# Side-chain changes in a minibinder against an IclR family regulator

An exposed β-strand flanked by nonpolar side chains poses a double problem: a binder must satisfy backbone hydrogen bonds while fitting the greasy surface around them. The site on this Burkholderiaceae IclR family transcriptional regulator combined such strands with helices and several arginines. All structures and binding effects described here were computed, not measured.

Target sequence: MFIARAEAVRIVSTGVKLGGRLPAYCSATGRVLLGDLPEQQTRAHLESVPMKRLNNRTVANVDGVLKAIRRAVADGYAISDKELEIGMSAMAVPVKNGAGQIVVALSVSVFSGRVSIETLRESFLPTLRETAGRLQRSL

Starting binder, 71 residues: MKRYRFIKNPEYNKNLSPEQRRYARKAARFLLKNPELFGDMPPFLSVLPDLDYVPIVGYFEPGEDSDFDDD

Modelled complex:
Amino acid sequence: MFIARAEAVRIVSTGVKLGGRLPAYCSATGRVLLGDLPEQQTRAHLESVPMKRLNNRTVANVDGVLKAIRRAVADGYAISDKELEIGMSAMAVPVKNGAGQIVVALSVSVFSGRVSIETLRESFLPTLRETAGRLQRSL
Amino acid sequence: MKRYRFIKNPEYNKNLSPEQRRYARKAARFLLKNPELFGDMPPFLSVLPDLDYVPIVGYFEPGEDSDFDDD
């Protein structure tokens, strides 16, 4: 219990303790959720505001972000690899209501030095997708 | 059987519409009732209140007797 709690706190410290908000354009969660909007609306928004480059891995240009969103829609999940913070990777999946609208996203964040992208995709994604699917059917 | 409690983002009510809060609460309640789905790491819940930010609604930690208001 203590070890799991300490690891969870470390993983969430950037998001929850900093006001619980993530930039939509470079977070896995944001890319999943933006995928539910008409692409023209998302493009217009991204063109109207500056996107900060948080580090050298951040995708911070309109076409690059839209490409990532289209991939998330096609794949049914998104990964953000070190784009918010060099030591952090995250993965997210959508949950849809009966009308097919995305109403929440489920995500996990990991220390990228402890968990590879391959491990996220191979080991964590199946569980996260099963969880999302069961939640979706309960709505 | 492992039990979890849900820790809300301190700005939960500021960031979400009534409809978004309803879905977030349903999702949190479902996940609390099904802790076996968590695998090695419990997930975060998020919604999109505006185009700039994705608030993390909250997270799960080991604990008992979770109480999450449901309207």
């Amino acid at each position: 219990m203590f070890i799991a709690r300490a690891e969870a706190v470390r993983i969430v410290s950037t998001g929850v303790k900093l006001g619980g908000r993530l930039p939509a354009y470079c977070s896995a969660t944001g890319r999943v959720l933006l995928g539910d909007l008409p692409e023209q609306q998302t493009r217009a928004h991204l063109e109207s505001v500056p996107m900060k480059r948080l580090n050298n891995r951040t995708v911070a240009n309109v076409d690059g972000v839209l490409k990532a969103i289209r991939r998330a829609v096609a794949d049914g999940y998104a990964i953000s690899d070190k784009e918010l913070e060099i030591g952090m990777s995250a993965m997210a999946v959508p949950v849809k209501n009966g009308a097919g609208q995305i109403v929440v996203a489920l995500s996990v964040s990991v220390f990228s030095g402890r968990v590879s992208i391959e491990t996220l995709r191979e080991s964590f994604l199946p569980t996260l997708r099963e969880t999302a699917g069961r939640l979706q059917r309960s709505l | 059987m492992k039990r979890y409690r849900f820790i809300k983002n301190p700005e939960y009510n500021k960031n979400l519409s009534p409809e978004q809060r309803r879905y977030a609460r349903k999702a949190a309640r479902f996940l609390l009732k099904n802790p076996e789905l968590f695998g090695d790491m419990p997930p975060f819940l998020s919604v999109l209140p505006d185009l700039d930010y994705v608030p993390i609604v909250g997270y799960f930690e080991p604990g008992e007797d979770s109480d999450f208001d449901d309207d």

Binder strands 2 and 3 paired with the target backbone around Ala105–Ser107 and Gly20–Leu22, while binder helix 1 lay against the target helix bearing Leu135. A script chose the changes, all in the binder, and made each candidate from the running best.

## Candidate 1: p.Phe30Asp, p.Pro43Tyr, p.Tyr59Val

The binder's helical Phe30 had rested on target Arg134, Leu135 and Ser138, loop Pro43 had grazed target Leu106, and strand Tyr59 had covered target Val16. Computed binding went down. Asp30 hydrogen-bonded to target Ser138, Tyr43 to target Thr131, and Val59 met target Leu18. Losing aromatic packing may have outweighed these gains.

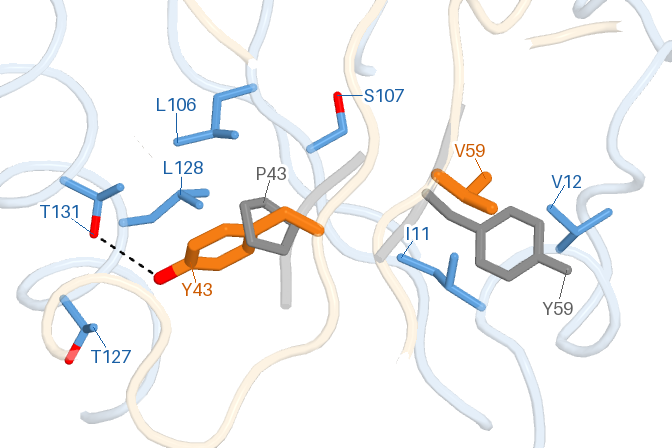
Changes p.Pro43Tyr and p.Tyr59Val (old side chains gray, new orange), with target Val12, Leu106 and Thr131 in blue. Dashes in these pictures mark polar contacts in a single prediction; some don't hold up in repeat predictions, and the text doesn't count them.

## Candidate 2: p.Tyr23Phe, p.Leu31Met

In binder helix 1, Tyr23 had hydrogen-bonded to target Asn97 and touched target Val103 and Leu139; Leu31 had scarcely reached the target. The candidate scored below the running best. Met31 engaged target Leu106 and Thr131, but Phe23 retained only target Val103, suggesting that the hydroxyl had helped seat the ring.

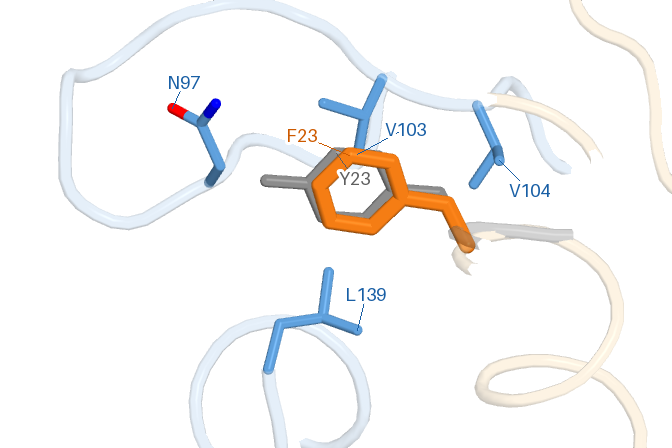
Change p.Tyr23Phe beside target Asn97, Val103 and Leu139.

## Candidate 3: p.Tyr23Leu, p.Leu37Glu, p.Phe44Gln

Binder Tyr23 had bonded to target Asn97, loop Leu37 had lain on target Thr131 and Arg134, and strand Phe44 on target Val12. Predicted affinity decreased. Glu37 formed a salt bridge with target Arg134, which apparently could not offset losing the Asn97 bond and Val12 contact.

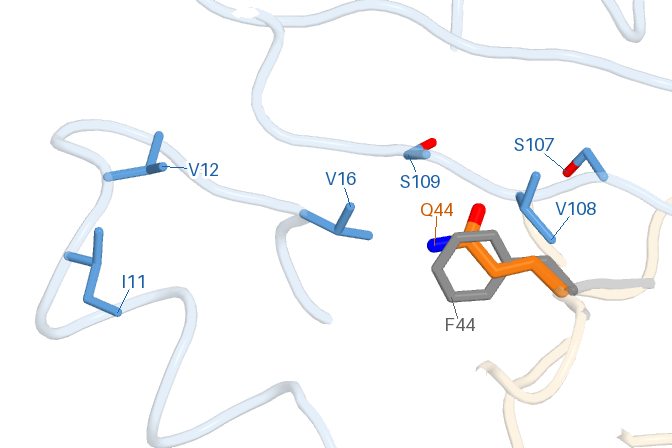
Change p.Phe44Gln near target Val12 and Ser107.

## Candidate 4: p.Met41Leu, p.Leu51Phe

In the binder loops, Met41 had touched target Val110 and Phe124, and Leu51 target His45. Computed binding was essentially unchanged, and neither change was retained. Leu41 met target Val108 and Phe124, while Phe51 spread onto target Leu34, Leu37, Gln41 and Thr42. The wider contact brought no evident benefit.

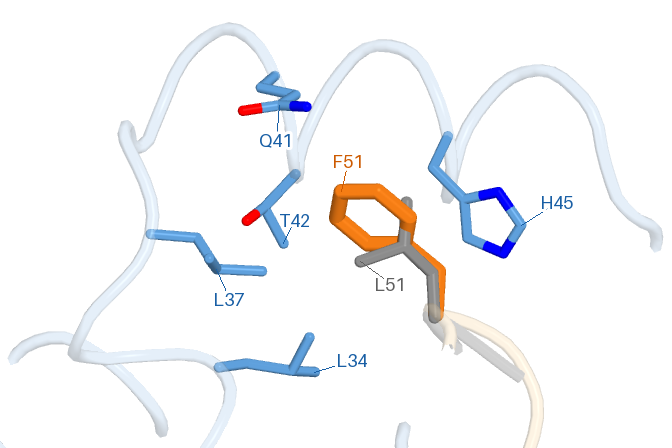
Change p.Leu51Phe among target Leu34, Leu37 and His45.

## Candidate 5: p.Phe38Trp, p.Met41Leu

Binder loop residue Phe38 had only brushed target Thr127, while Met41 had sat against target Val110 and Phe124. The pair was predicted to improve binding and entered the running best. Trp38 reached target Thr131, and Leu41 nestled among target Ala4, Val108, Val110 and Phe124. Better nonpolar fit was plausible, although neither change was tested alone.

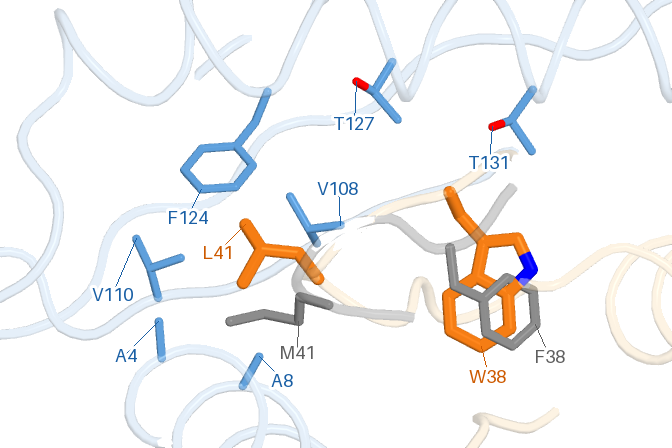
Changes p.Met41Leu and p.Phe38Trp with target Val108, Phe124 and Thr131.

## Candidate 6: p.Phe44Gly, p.Pro55Phe

On the binder strands, Phe44 had contacted target Val12, Leu22, Ser107 and Val108, whereas Pro55 had skimmed target Gly20 and Arg21. Predicted affinity increased, and both changes were carried forward. Gly44 preserved the backbone bond to target Ser107, and Phe55 made little contact. Elsewhere, binder Asn15 gained a hydrogen bond to target Arg21. The strands may have settled differently, but direct contacts did not explain the gain.

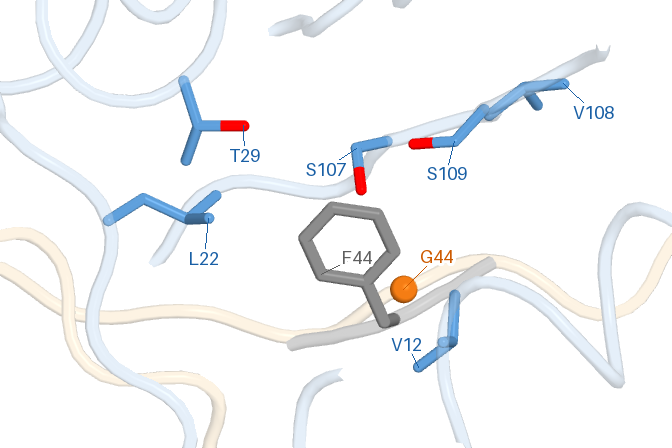
Change p.Phe44Gly beside target Val12, Leu22 and Ser107.

## Candidate 7: p.Arg3Lys, p.Asn15Val, p.Val47Ala

In the binder loops, Arg3 had lacked a steady partner and Asn15 had bonded to target Arg21; strand Val47 had touched target Val104. Computed binding went up, making this the running best. None of the new residues made much contact, but binder Glu11 formed a salt bridge with target Arg21 and binder Pro43 settled on target Leu106. The benefit was probably indirect.

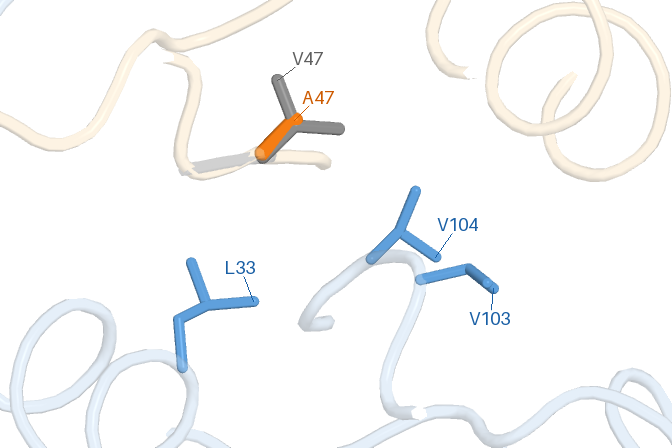
Change p.Val47Ala near target Leu33, Val103 and Val104.

## Candidate 8: p.Ala27Met, p.Leu37Tyr

The binder's helical Ala27 had faced target Leu135, and its Leu37 had covered target Thr131 and Arg134. This candidate scored far below the running best. Met27 additionally reached target Val95, Val103, Val104 and Leu139, while Tyr37 stopped packing against target Thr131. Binder Leu45 lost target Val104, suggesting that added bulk disturbed a close fit.

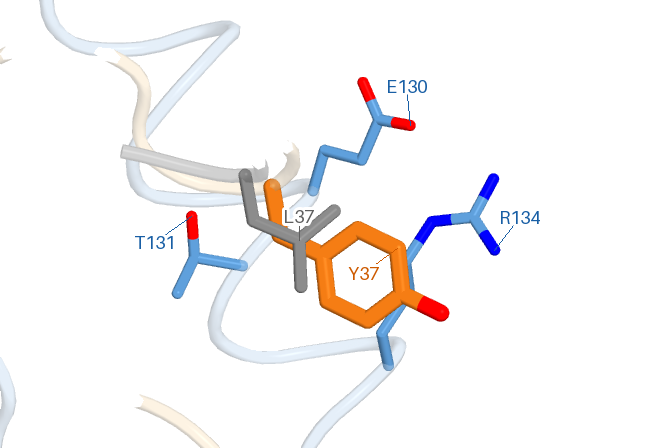
Change p.Leu37Tyr alongside target Glu130, Thr131 and Arg134.

## Candidate 9: p.Glu11Gln, p.Leu48Pro

Binder loop residues Glu11 and Leu48 had, respectively, paired with target Arg21 and covered target Leu33 and Leu34. Predicted affinity decreased sharply. Neutral Gln11 found no steady partner, and Pro48 exchanged target Leu34 for Val103. The lost salt bridge and proline's constrained backbone could each have contributed.

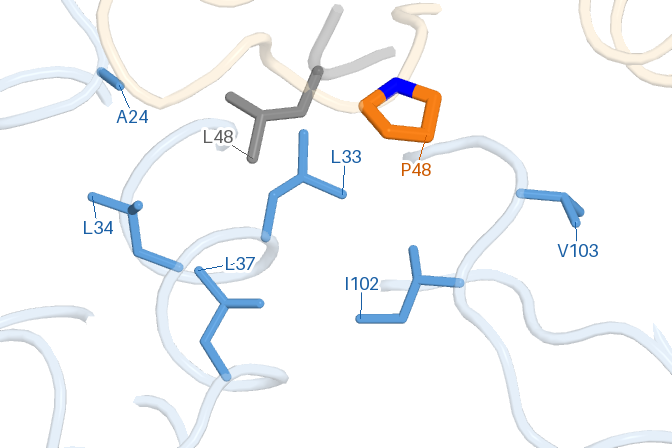
Change p.Leu48Pro with target Leu33, Leu34 and Val103.

## Candidate 10: p.Gly58Arg, p.Tyr59Glu

In binder strand 4, Gly58 had grazed target Val12 and Val16, and Tyr59 had rested on target Ser13 and Val16. Computed binding went down steeply. The pose shifted, and neither new residue held a steady contact. Charged groups probably suited this largely nonpolar patch poorly.

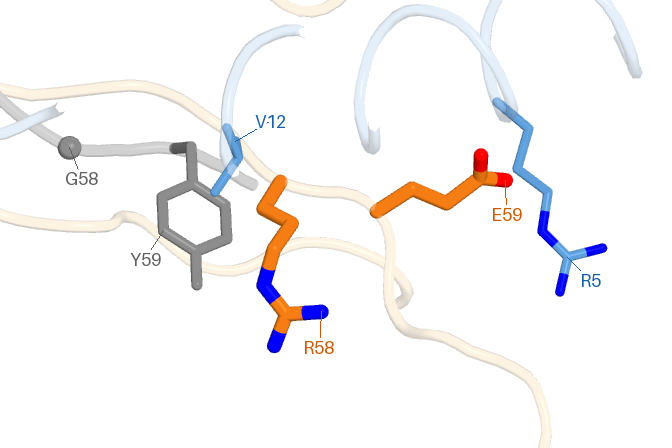
Changes p.Tyr59Glu and p.Gly58Arg with target Arg5 and Val12, the old binder overlaid on the new pose.

## Candidate 11: p.Val15Asn, p.Leu41Glu, p.Gly44Phe

Binder Val15 had brushed target Arg21, Leu41 had touched target Val108 and Phe124, and Gly44 had paired with target Ser107. These changes were predicted to impair binding. Asn15 regained its bond to target Arg21, Phe44 reached target Val12, and Glu41 added target Arg5 without a salt bridge. A carboxylate beside nonpolar residues, or renewed strand bulk, may have been costly.

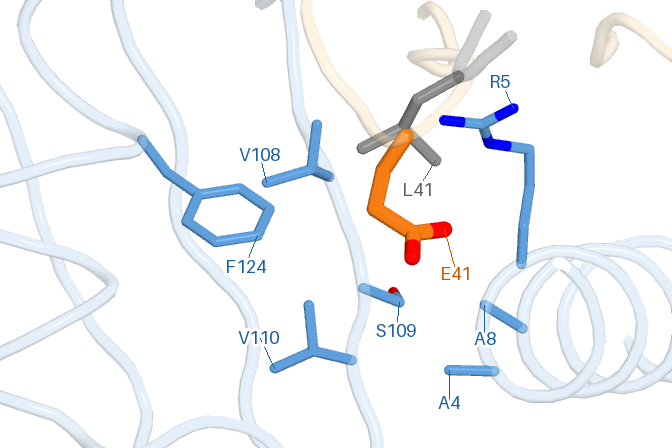
Change p.Leu41Glu among target Arg5, Val108 and Phe124.

## Candidate 12: p.Pro42Phe, p.Asp52His, p.Val54Pro

In the binder loops, Pro42 had touched target Val9, and Asp52 had hydrogen-bonded to target Ala24 and His45; strand Val54 had covered target Ala24, Thr29 and Leu33. Predicted affinity decreased. Phe42 added target Arg5, but His52 lost both hydrogen bonds, a plausible cost. Pro54 kept its backbone bond to target Leu22 but lost target Leu33.

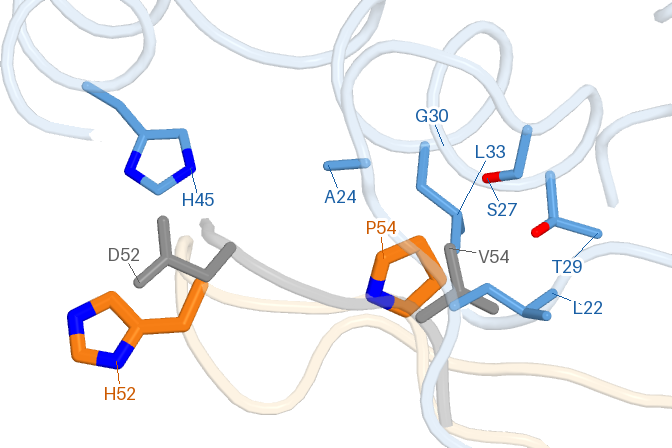
Changes p.Val54Pro and p.Asp52His near target Leu22, Ala24 and His45.

## Candidate 13: p.Leu31Phe, p.Leu48Met

Binder Leu31 had hardly reached target Leu106 and Thr131, while Leu48 had covered target Leu33 and Leu34. The candidate scored below the running best. Met48 kept those partners, and Phe31 engaged target Leu106, Thr131 and Leu135. Binder Leu37 and Pro43 lost packing on that surface, so the ring may have displaced them.

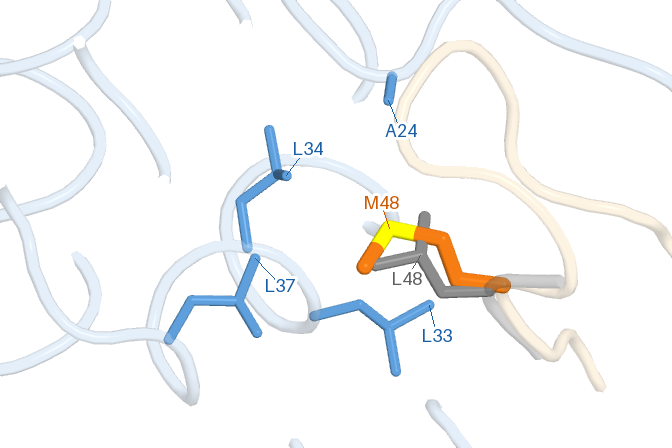
Change p.Leu48Met beside target Leu33 and Leu34.

## Candidate 14: p.Val15Glu, p.Phe30Met, p.Leu37Ser

Binder Val15 had skimmed target Arg21, while Phe30 and Leu37 had both leaned on target Arg134. Computed binding went down. Glu15 took over the salt bridge to target Arg21 from binder Glu11. Met30 lost target Arg134, and Ser37 hydrogen-bonded to it but left target Thr131. Thinner coverage of this helix was a likely cause.

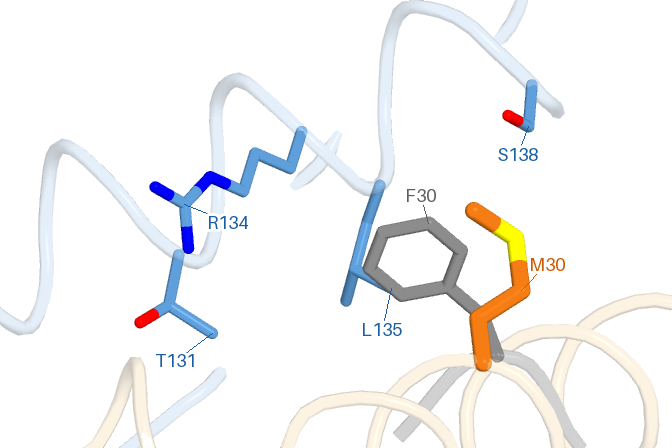
Change p.Phe30Met with target Arg134, Leu135 and Ser138.

## Candidate 15: p.Asn9Gln, p.Ala27Ser, p.Tyr59Arg

Binder loop residue Asn9 had bonded to the backbone of target Gly19, Ala27 had touched target Leu135, and Tyr59 target Ser13 and Val16. The combination was predicted to impair binding severely. No reliable pose emerged, so new contacts could not be assigned. Several separate anchors may have weakened together.

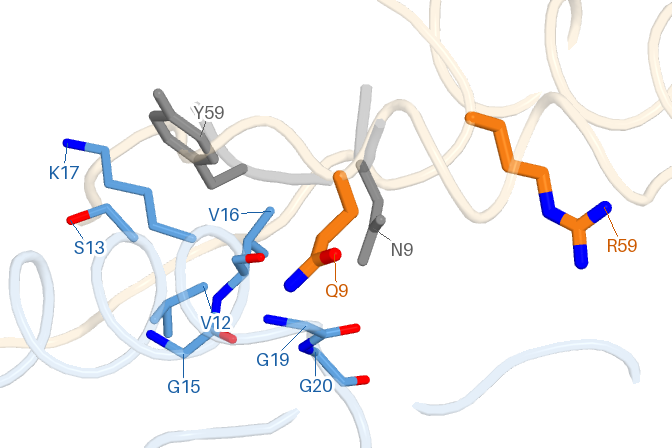
Changes p.Asn9Gln and p.Tyr59Arg, overlaid on the earlier design's pose, with target Ser13, Val16 and Gly19.

## Candidate 16: p.Phe30His, p.Leu41Val, p.Phe55Tyr

Binder Phe30 had covered target Arg134, Leu135 and Ser138, Leu41 had touched target Val108 and Phe124, and Phe55 had grazed target Arg21. Predicted affinity decreased. His30 hydrogen-bonded to target Ser138, while the shorter Val41 touched only target Arg5. Tyr55 leaned on target Arg21, whose salt bridge disappeared. Lost nonpolar and ionic contacts may both have mattered.

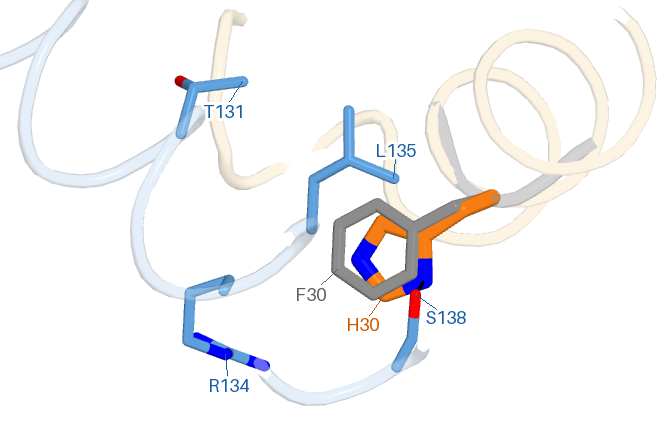
Change p.Phe30His beside target Arg134, Leu135 and Ser138.

## Candidate 17: p.Gly44Phe, p.Phe55Tyr

Binder Gly44 had offered only a backbone bond to target Ser107, and Phe55 had skimmed target Gly19–Arg21. Computed binding went down. Phe44 added packing on target Val12, Ser107 and Val108, and Tyr55 on target Arg21. However, binder Asn9 and Glu11 lost their bonds to target Gly19 and Arg21, perhaps the greater cost.

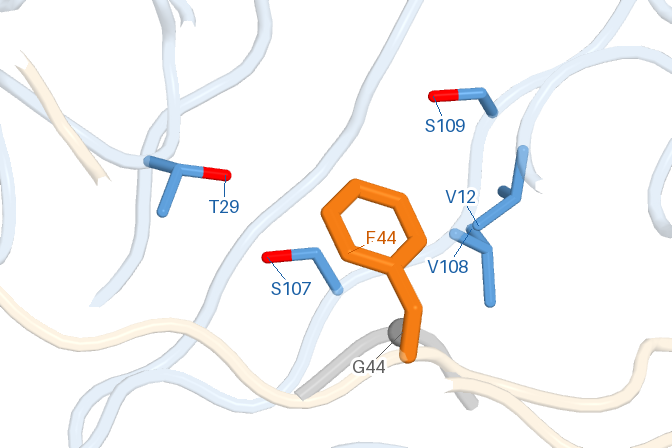
Change p.Gly44Phe near target Val12, Ser107 and Val108.

## Candidate 18: p.Glu11Asp, p.Leu48Met

Binder Glu11 had paired with target Arg21, and Leu48 had rested on target Leu33 and Leu34. The candidate scored about level with the running best, which was retained. Asp11 preserved the salt bridge and Met48 the packing, suggesting that chemical character mattered more here than exact shape. This also pointed to p.Leu31Phe as the likelier liability in candidate 13.

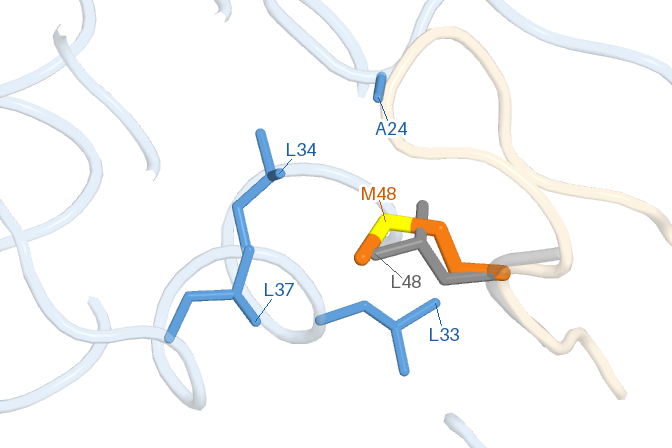
Change p.Leu48Met with target Ala24, Leu33 and Leu34.

## The resulting design

Candidate 7 was best overall and scored far above the start, with a confidently predicted interface. It carried p.Arg3Lys, p.Asn15Val, p.Phe38Trp, p.Met41Leu, p.Phe44Gly, p.Val47Ala and p.Pro55Phe.

Final sequence: MKKYRFIKNPEYNKVLSPEQRRYARKAARFLLKNPELWGDLPPGLSALPDLDYVFIVGYFEPGEDSDFDDD

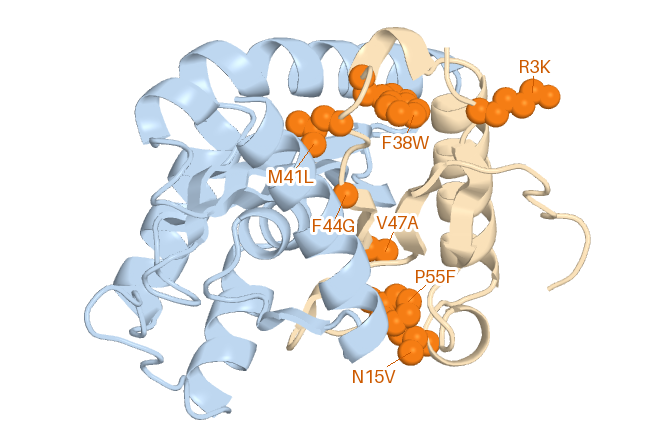
The final complex, with the target pale blue, the binder pale orange and side chains differing from the start as orange spheres.

## What the predictions favored

Because changes always came in groups, preferences at single positions remained inferences. The predictions favored a binder that paired its backbone with the target's: binder positions 44 and 46 with target Ser107 and Ala105, and 52, 54 and 56 with target Ala24, Leu22 and Gly20.

Around this framework they favored fitted nonpolar side chains. Binder Ala27, Phe30 and Leu37 covered the target's Thr131–Ser138 helix, Leu41 met target Val108 and Phe124, leucine or methionine at 48 covered target Leu33 and Leu34, and Tyr59 lay on target Val16. The favored polar anchors were an acidic residue at binder position 11 for target Arg21, and binder Asn9, Tyr23 and Asp52 for target Gly19, Asn97 and His45, respectively.

The predictions disfavored combinations that added bulk at binder positions 27, 31 or 44, placed charge at 30, 41, 58 or 59, or put proline at 48 or 54. Extra contact from a larger side chain was generally a poor trade when neighboring packing or polar anchors were lost with it.